# Side-chain changes in a nanobody designed against a PemK/MazF family toxin

The target was a PemK/MazF family toxin from a type II toxin-antitoxin system of Verrucomicrobiota. Its modelled binding site combined a short, largely nonpolar strand, the flanking loops and one face of a helix.

Target sequence: MPLARRGEIWLIDLGFAAKTRPAVVLSVGFSDDERAIVSFVPRTTSVRGTRYEVPHIARGFEPGAFDAQGISGLPSAKLIRKLGGVEPAVLAAVEDSVRRWLGLA

Starting nanobody sequence: EVQLVESGGGLVQPGGSLTLSCAASGSISGILAMAWYRQAPGKKRELVAGIYSSGDTGYMDSVKGRFTISRDNAKNSVYLQMNSLRAEDTAVYYCAAFYKSATDNNWYWGQGTLVTVSS

Computed backbone of the complex, before any changes:
């Protein structure tokens, strides 16, 4: 099974009510002695235009945004399938929004 | 700072067309994307169409095939060509720009332009 890489967009099983959602992976790879967890930022089409939302406009997606306030972690087994990847500028913006949301320098 | 000025709204009959324009000025080198949002009375604001600095575009499903977003880099402007207008397209349309720098991510908003589709 391929590991999800930073900047990839995956469909993720959120568990409740069989809800699934696209998300961009931010975590690095893990080794055998580490936890099999992926950290990600979910994608929403209910865009509010906040400073924590990064627009994502790409072929095959309804217009939306990555919502840094929703940053979460789940077991890697919850990843369903890869949907694509984001451009480096988009990934950098998501990283900056997460940093700002979490109060990191 | 980024300033956005919209124009082109108005009253049009169903099936008609309008072109909205949005000119950006100020610190524009950091604009990663520009977009059109709309808000009808009593409804939440929704993202209608967007264009990245790369030229990639996207549209909400209900406007695909009817609306076209385009950009003129020389004028720092984006346009929304709206064809085959329907009553449900009646809303205030807002231009928005997503700005990204090493120290800041933020949205900048225009004041809005009213589009009314009515017989």
């Amino acid at each position: 099974m391929p590991l999800a890489r930073r900047g990839e967009i995956w469909l993720i099983d959120l568990g409740f009510a069989a809800k699934t959602r696209p998300a961009v992976v931010l975590s690095v790879g893990f080794s055998d002695d580490e936890r099999a967890i992926v950290s990600f930022v979910p994608r929403t089409t209910s865009v509010r235009g906040t400073r924590y939302e990064v627009p994502h406009i790409a072929r095959g997606f309804e217009p939306g945004a990555f919502d840094a306030q929703g940053i979460s972690g789940l077991p890697s087994a919850k990843l369903i399938r890869k949907l694509g990847g984001v451009e480096p500028a988009v990934l950098a913006a998501v990283e900056d929004s997460v940093r700002r949301w979490l109060g990191l320098a | 700072e980024v300033q956005l000025v919209e124009s082109g709204g108005g009253l049009v009959q169903p099936g008609g067309s309008l072109t909205l324009s949005c000119a950006a000025s100020g610190s524009i080198s950091g604009i990663l994307a520009m977009a059109w949002y709309r808000q009808a009375p009593g409804k939440k604001r929704e993202l209608v169409a967007g264009i990245y600095s790369s030229g990639d575009t996207g549209y909400m499903d209900s406007v695909k095939g009817r609306f076209t977003i385009s950009r003129d880099n020389a004028k720092n402007s984006v346009y929304l060509q709206m064809n085959s207008l329907r009553a449900e397209d009646t809303a205030v349309y807002y231009c928005a720009a997503f700005y990204k720098s090493a120290t800041d991510n933020n949205w900048y908003w225009g004041q809005g332009t009213l589009v009314t589709v009515s017989s």

All structures and binding effects were computed, and none of these binders was made or assayed. Residues are numbered sequentially along each chain, not by an antibody scheme.

In the starting model, binder Tyr52, Phe98 and Trp107 surrounded target Pro55, while binder Lys100 and Asp104 formed salt bridges with target Asp96 and Arg100, respectively. Each round altered the incumbent, the best design so far, and was judged against it.

## The strand and the helix face

Round 1 combined Leu32→Phe in CDR1 with Phe98→Tyr in CDR3, and predicted affinity rose. Leu32 had only grazed target Ala89 and Ala93, whereas the larger Phe32 packed against both and Val90. Tyr98 kept the ring contacts with target Val54 and Pro55 and added a hydrogen bond to Ser97. Either fuller nonpolar contact or the new bond could have helped, and both changes were carried forward.

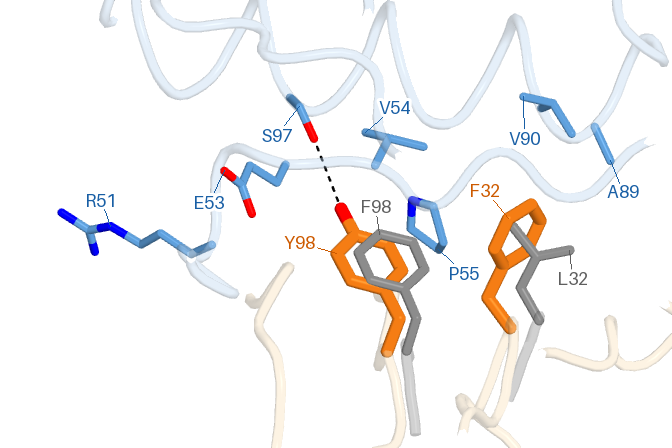
Leu32→Phe and Phe98→Tyr, with old side chains in gray, new ones in orange and target residues, including Pro55, Val90 and Ser97, in blue. In every panel, a dashed line is a polar contact in that particular model; only those that persist from model to model count as bonds in the text.

In round 2, Trp107→His in CDR3 scored below the incumbent. Tryptophan had lain against target Gly49, Thr50 and Pro55 and hydrogen-bonded to the Glu53 backbone. Histidine bonded to the target's Gly49 backbone and touched Thr50 and Arg51, but lost Pro55 and Glu53, probably because its smaller ring could not span the same surface.

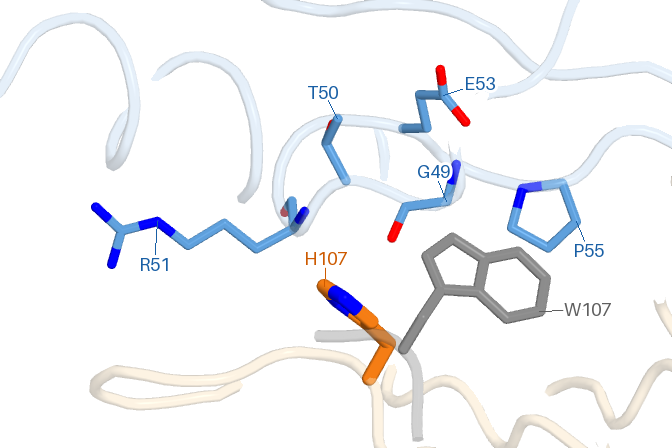
Trp107→His beside target Gly49, Thr50, Arg51, Glu53 and Pro55.

Round 3 tried Tyr98→Glu, and predicted affinity fell sharply. The ring had covered target Val54 and Pro55, and with glutamate the binder could not be placed reliably. Burying a charge against these nonpolar residues was the likely cost.

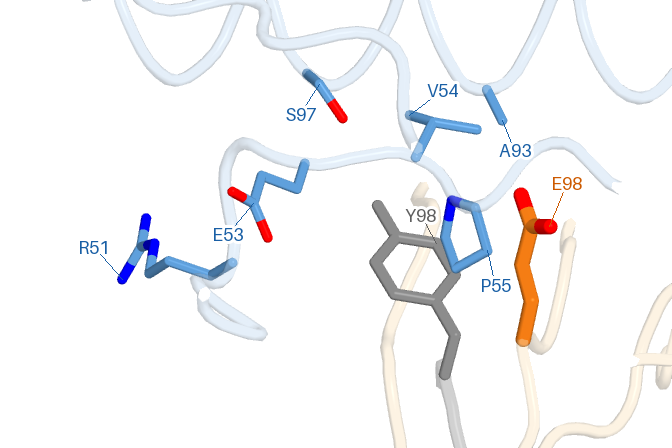
Tyr98→Glu near target Val54, Pro55 and Ser97.

## The patch at target Ile57 and Pro63

Gly58→Asp in CDR2, the change in round 4, was expected to reduce affinity. Glycine had made only marginal contact with target Ile57 and Pro63. The variant adopted a different pose, with Asp58 near the likewise negative target Glu87, suggesting that a carboxylate was ill suited to the original nonpolar patch.

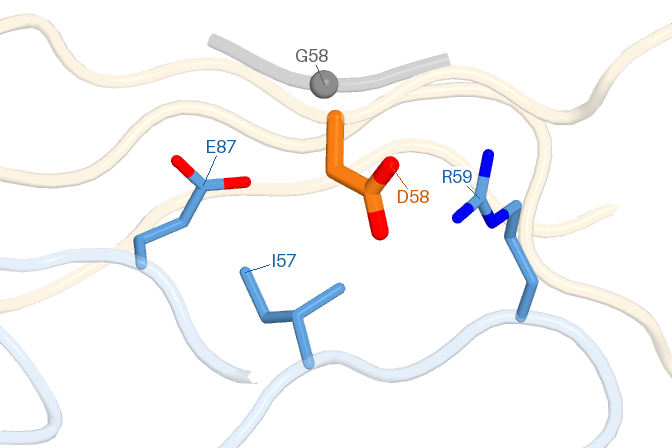
Gly58→Asp, with the old binder laid onto the new pose, near target Ile57, Arg59 and Glu87.

Gly58→Ala, in round 5, was expected to enhance affinity. The added methyl group rested on target Ile57 and Pro63, apparently filling a small hydrophobic gap left by glycine. Although binder Tyr98 lost its hydrogen bond to target Ser97, this design became the incumbent.

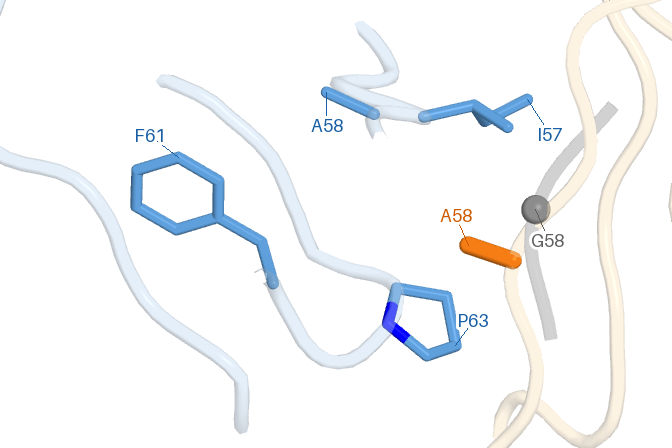
Binder Gly58→Ala beside target Ile57, Phe61 and Pro63.

## CDR3 along target Arg51 and Arg100

Round 6 introduced Asn106→Phe, which was disfavored by the calculation. Asparagine had lightly touched target Arg51, and phenylalanine found no consistent partner. So small a difference in contacts did not explain the decline.

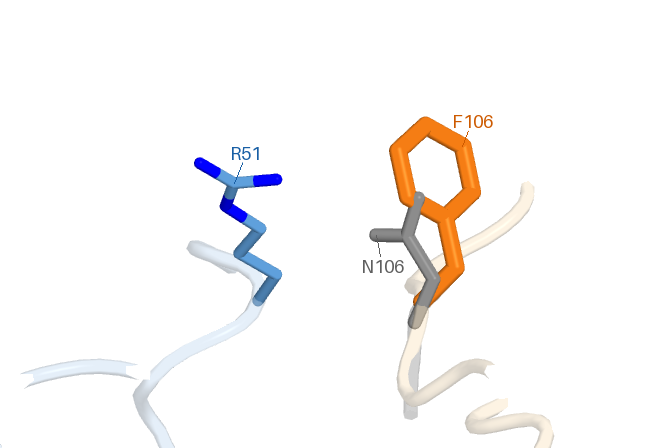
Asn106→Phe near target Arg51.

Round 7 paired Asn105→Tyr with Trp107→Phe and scored far below the incumbent. Asn105 had sat loosely by target Arg51 and the helix, while Trp107 had hydrogen-bonded to the backbone of target Thr50 and Glu53. No dependable pose emerged for the variant. Phenylalanine lacks the indole NH donor, and tyrosine may have crowded the helix, but the two effects could not be separated.

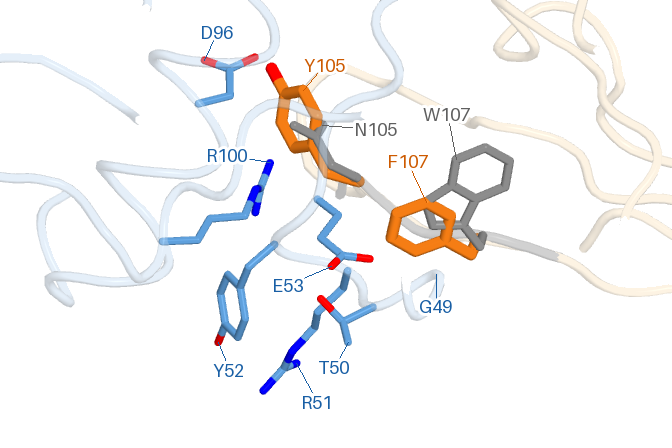
Asn105→Tyr and Trp107→Phe, laid onto the earlier pose, near target Thr50, Glu53, Asp96 and Arg100.

With Thr103→Val in round 8, predicted affinity was essentially unchanged. Both residues hydrogen-bonded to target Arg100 through their own backbone, which would explain why the side-chain hydroxyl was dispensable. Thr103 was retained.

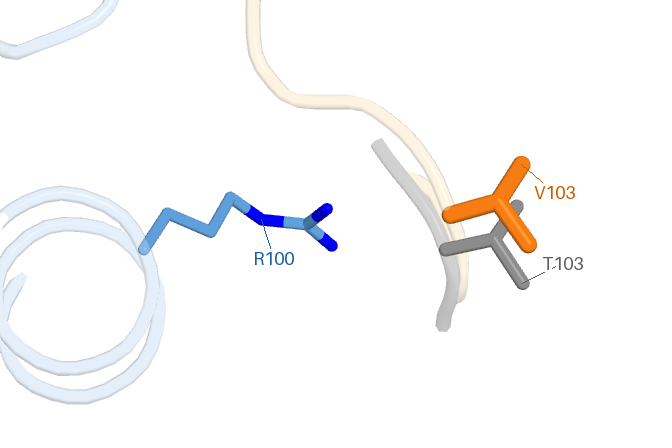
Thr103→Val beside target Arg100.

## CDR1 and CDR2 around target Ile57

Round 9 made the CDR2 change Gly50→Ile, which the calculation strongly disfavored. Glycine had just reached target Ile57, and the variant gave no trustworthy complex. A branched side chain probably needed more room than this position offered.

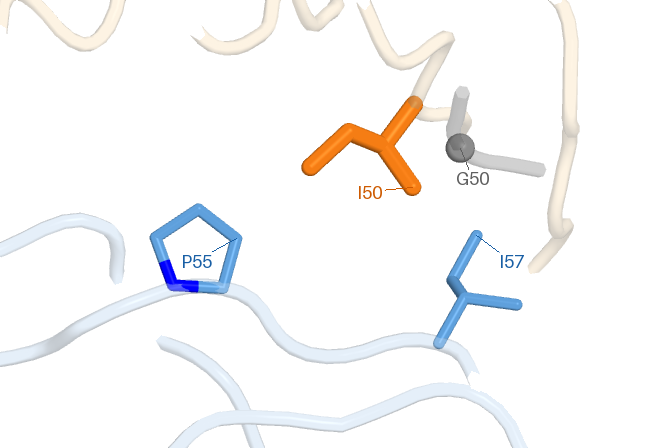
Gly50→Ile near target Pro55 and Ile57.

In round 10, Ala33→Met in CDR1 accompanied Tyr52→Leu in CDR2, and predicted affinity fell steeply. Met33 kept alanine's contact with target Pro55 and also reached Ile57. Binder Tyr52 had packed against target Pro55, His56, Ile57 and Val90 and bonded to the Pro55 and Ile57 backbone, whereas leucine kept only the Ile57 packing. Those losses or crowding by methionine might have been responsible, but neither change was tried alone.

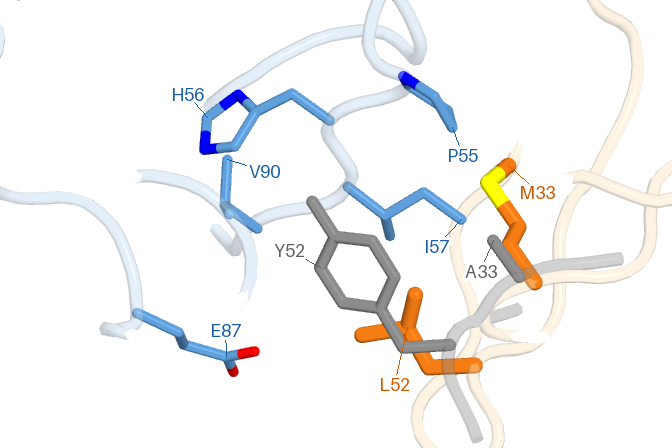
Ala33→Met and Tyr52→Leu near target Pro55, His56, Ile57 and Val90.

Gly50→Val, in round 11, scored far below the incumbent. As with isoleucine, glycine's slight contact with target Ile57 gave way to an unresolved pose. Even the shorter branched residue seemed too large, so the binder kept Gly50.

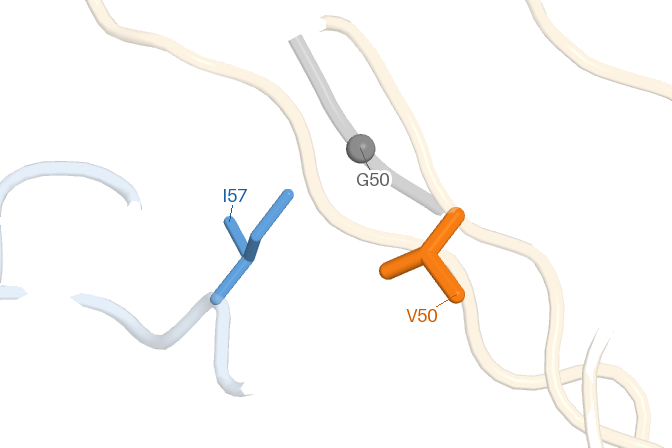
Gly50→Val beside target Ile57.

Round 12 tried Ala58→Tyr in the binder, a change expected to reduce affinity greatly. Alanine had fitted against target Ile57 and Pro63, but the tyrosine variant could not be positioned with confidence. Together with the glycine and aspartate results, this suggested a nonpolar space with room for a methyl group but not a ring.

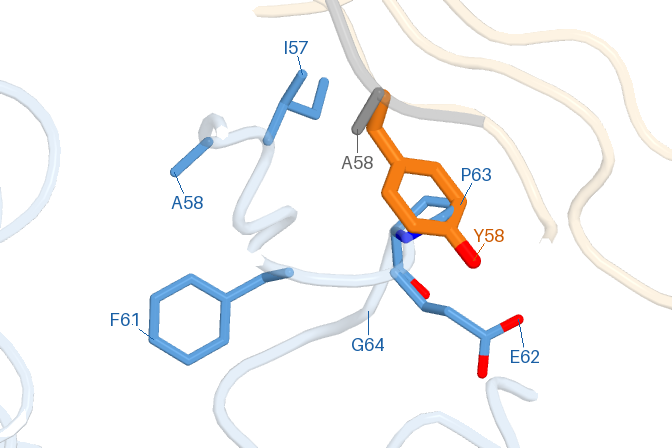
Binder Ala58→Tyr, laid onto the earlier pose, near target Ile57, Phe61, Glu62 and Pro63.

Round 13 tried Tyr52→Ser in the binder, and predicted affinity rose. Serine gave up the tyrosine's broad packing and its bonds to the target backbone, merely brushing target Ile57. Elsewhere, binder Phe32 gained contacts with target Pro55 and Ala93 relative to the incumbent, and binder Tyr98 bonded to the target's Arg51 backbone. A small residue may have let these rings settle more favorably, which the bulkier leucine need not have allowed. Ser52 was carried forward.

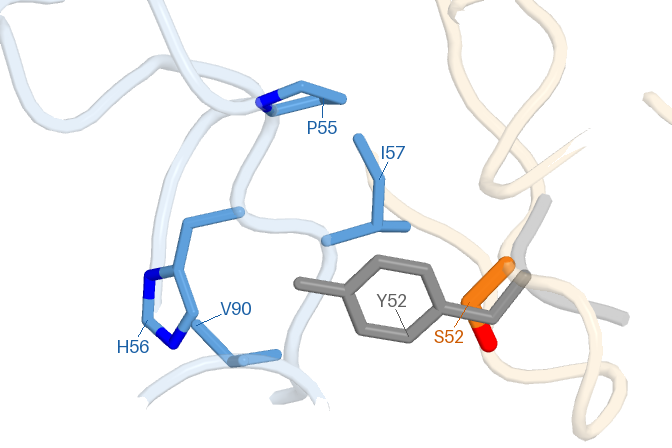
Binder Tyr52→Ser near target Pro55, His56, Ile57 and Val90.

## Contacts near target Pro55 and Pro63

In round 14, the reversion Tyr98→Phe scored about level with the incumbent. The bond to the target's Arg51 backbone disappeared, but the ring stayed on Pro55 and also packed against Arg51. The hydroxyl thus appeared to matter little, hinting that Phe32 had driven the gain in round 1, although the surrounding sequence had since changed. Tyr98 stayed.

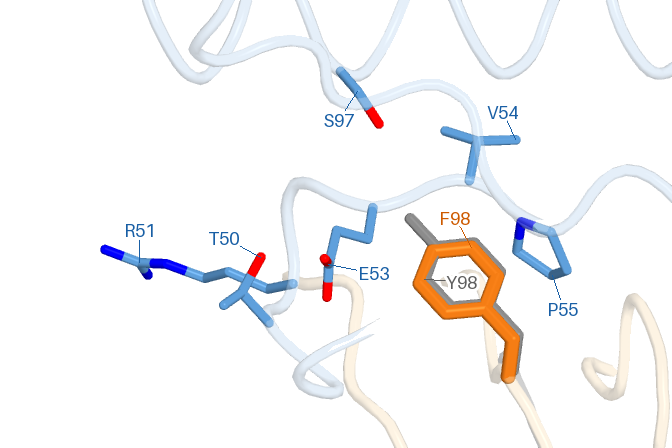
Tyr98→Phe near target Arg51, Val54 and Pro55.

Tyr98→Ala, in round 15, was disfavored by the calculation. Alanine still touched target Pro55 but lacked the bond to Arg51. Binder Ala33 also lost contact with target Pro55, and binder Ser101 and Ala102 lost their backbone bonds to target Arg100, though some new contacts formed elsewhere. An aromatic ring at position 98 plausibly helped seat the neighboring loops.

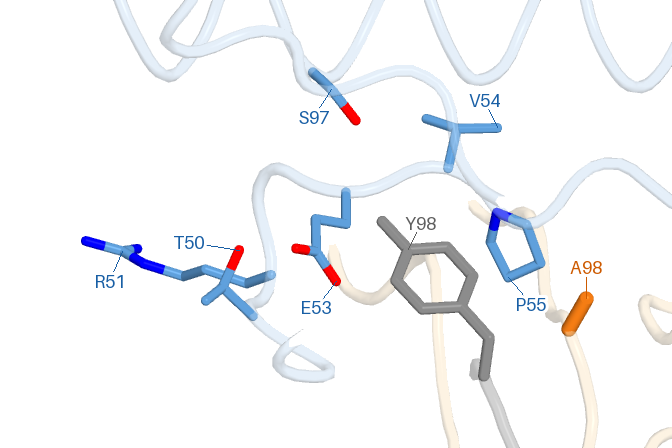
Tyr98→Ala near target Arg51, Pro55 and Ser97.

Round 16 introduced Tyr59→Asp in CDR2, and predicted affinity held roughly steady. Both residues only skimmed target Glu62 and Pro63, so the position was probably too peripheral for size or charge to count. The incumbent was kept.

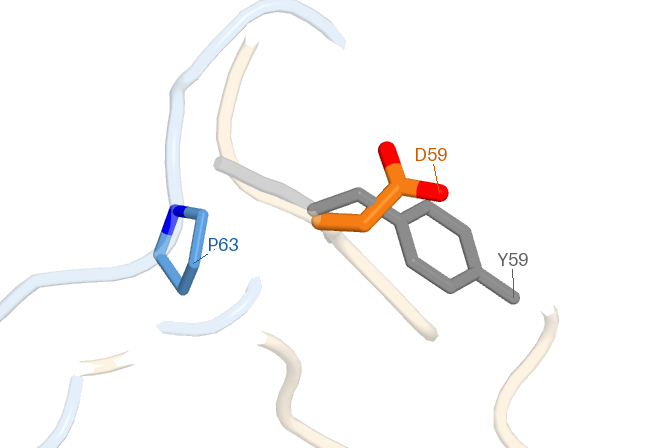
Tyr59→Asp near target Pro63.

## The whole interface

The best design overall came from round 13. It carried Leu32→Phe, Tyr52→Ser, Gly58→Ala and Phe98→Tyr, scored far above the starting nanobody and had a confidently predicted interface.

Final sequence: EVQLVESGGGLVQPGGSLTLSCAASGSISGIFAMAWYRQAPGKKRELVAGISSSGDTAYMDSVKGRFTISRDNAKNSVYLQMNSLRAEDTAVYYCAAYYKSATDNNWYWGQGTLVTVSS

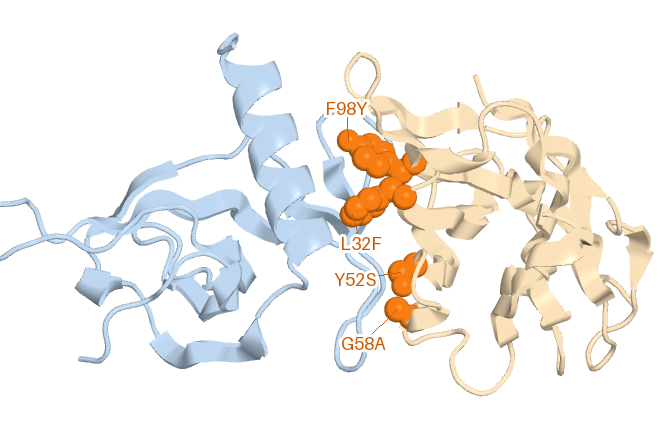
The final complex, with the target in pale blue, the binder in pale orange and side chains that differ from the start as orange spheres.

The predictions favored a binder that gathered aromatic rings around target Pro55. Binder Phe32 linked that proline to target Ala89, Val90 and Ala93 on the helix. Binder position 98 was served equally by tyrosine and phenylalanine, and position 107 did best with tryptophan, which combined broad packing with hydrogen bonds to the target backbone. Around this core, the CDR3 backbone at Ser101 and Ala102 engaged target Arg100, and framework Tyr37 and Leu47 covered target Val47, although none of these four was varied.

In CDR2, facing target Ile57 and Pro63, the predictions favored small residues: glycine at 50, serine at 52 and alanine at 58. Binder positions 59 and 103 each tolerated the one change tried. The choices to avoid, by these calculations, were branched side chains at binder position 50, a large ring at 58, negative charge at 58 or 98, loss of the ring at 98, phenylalanine at 106 and a smaller ring at 107.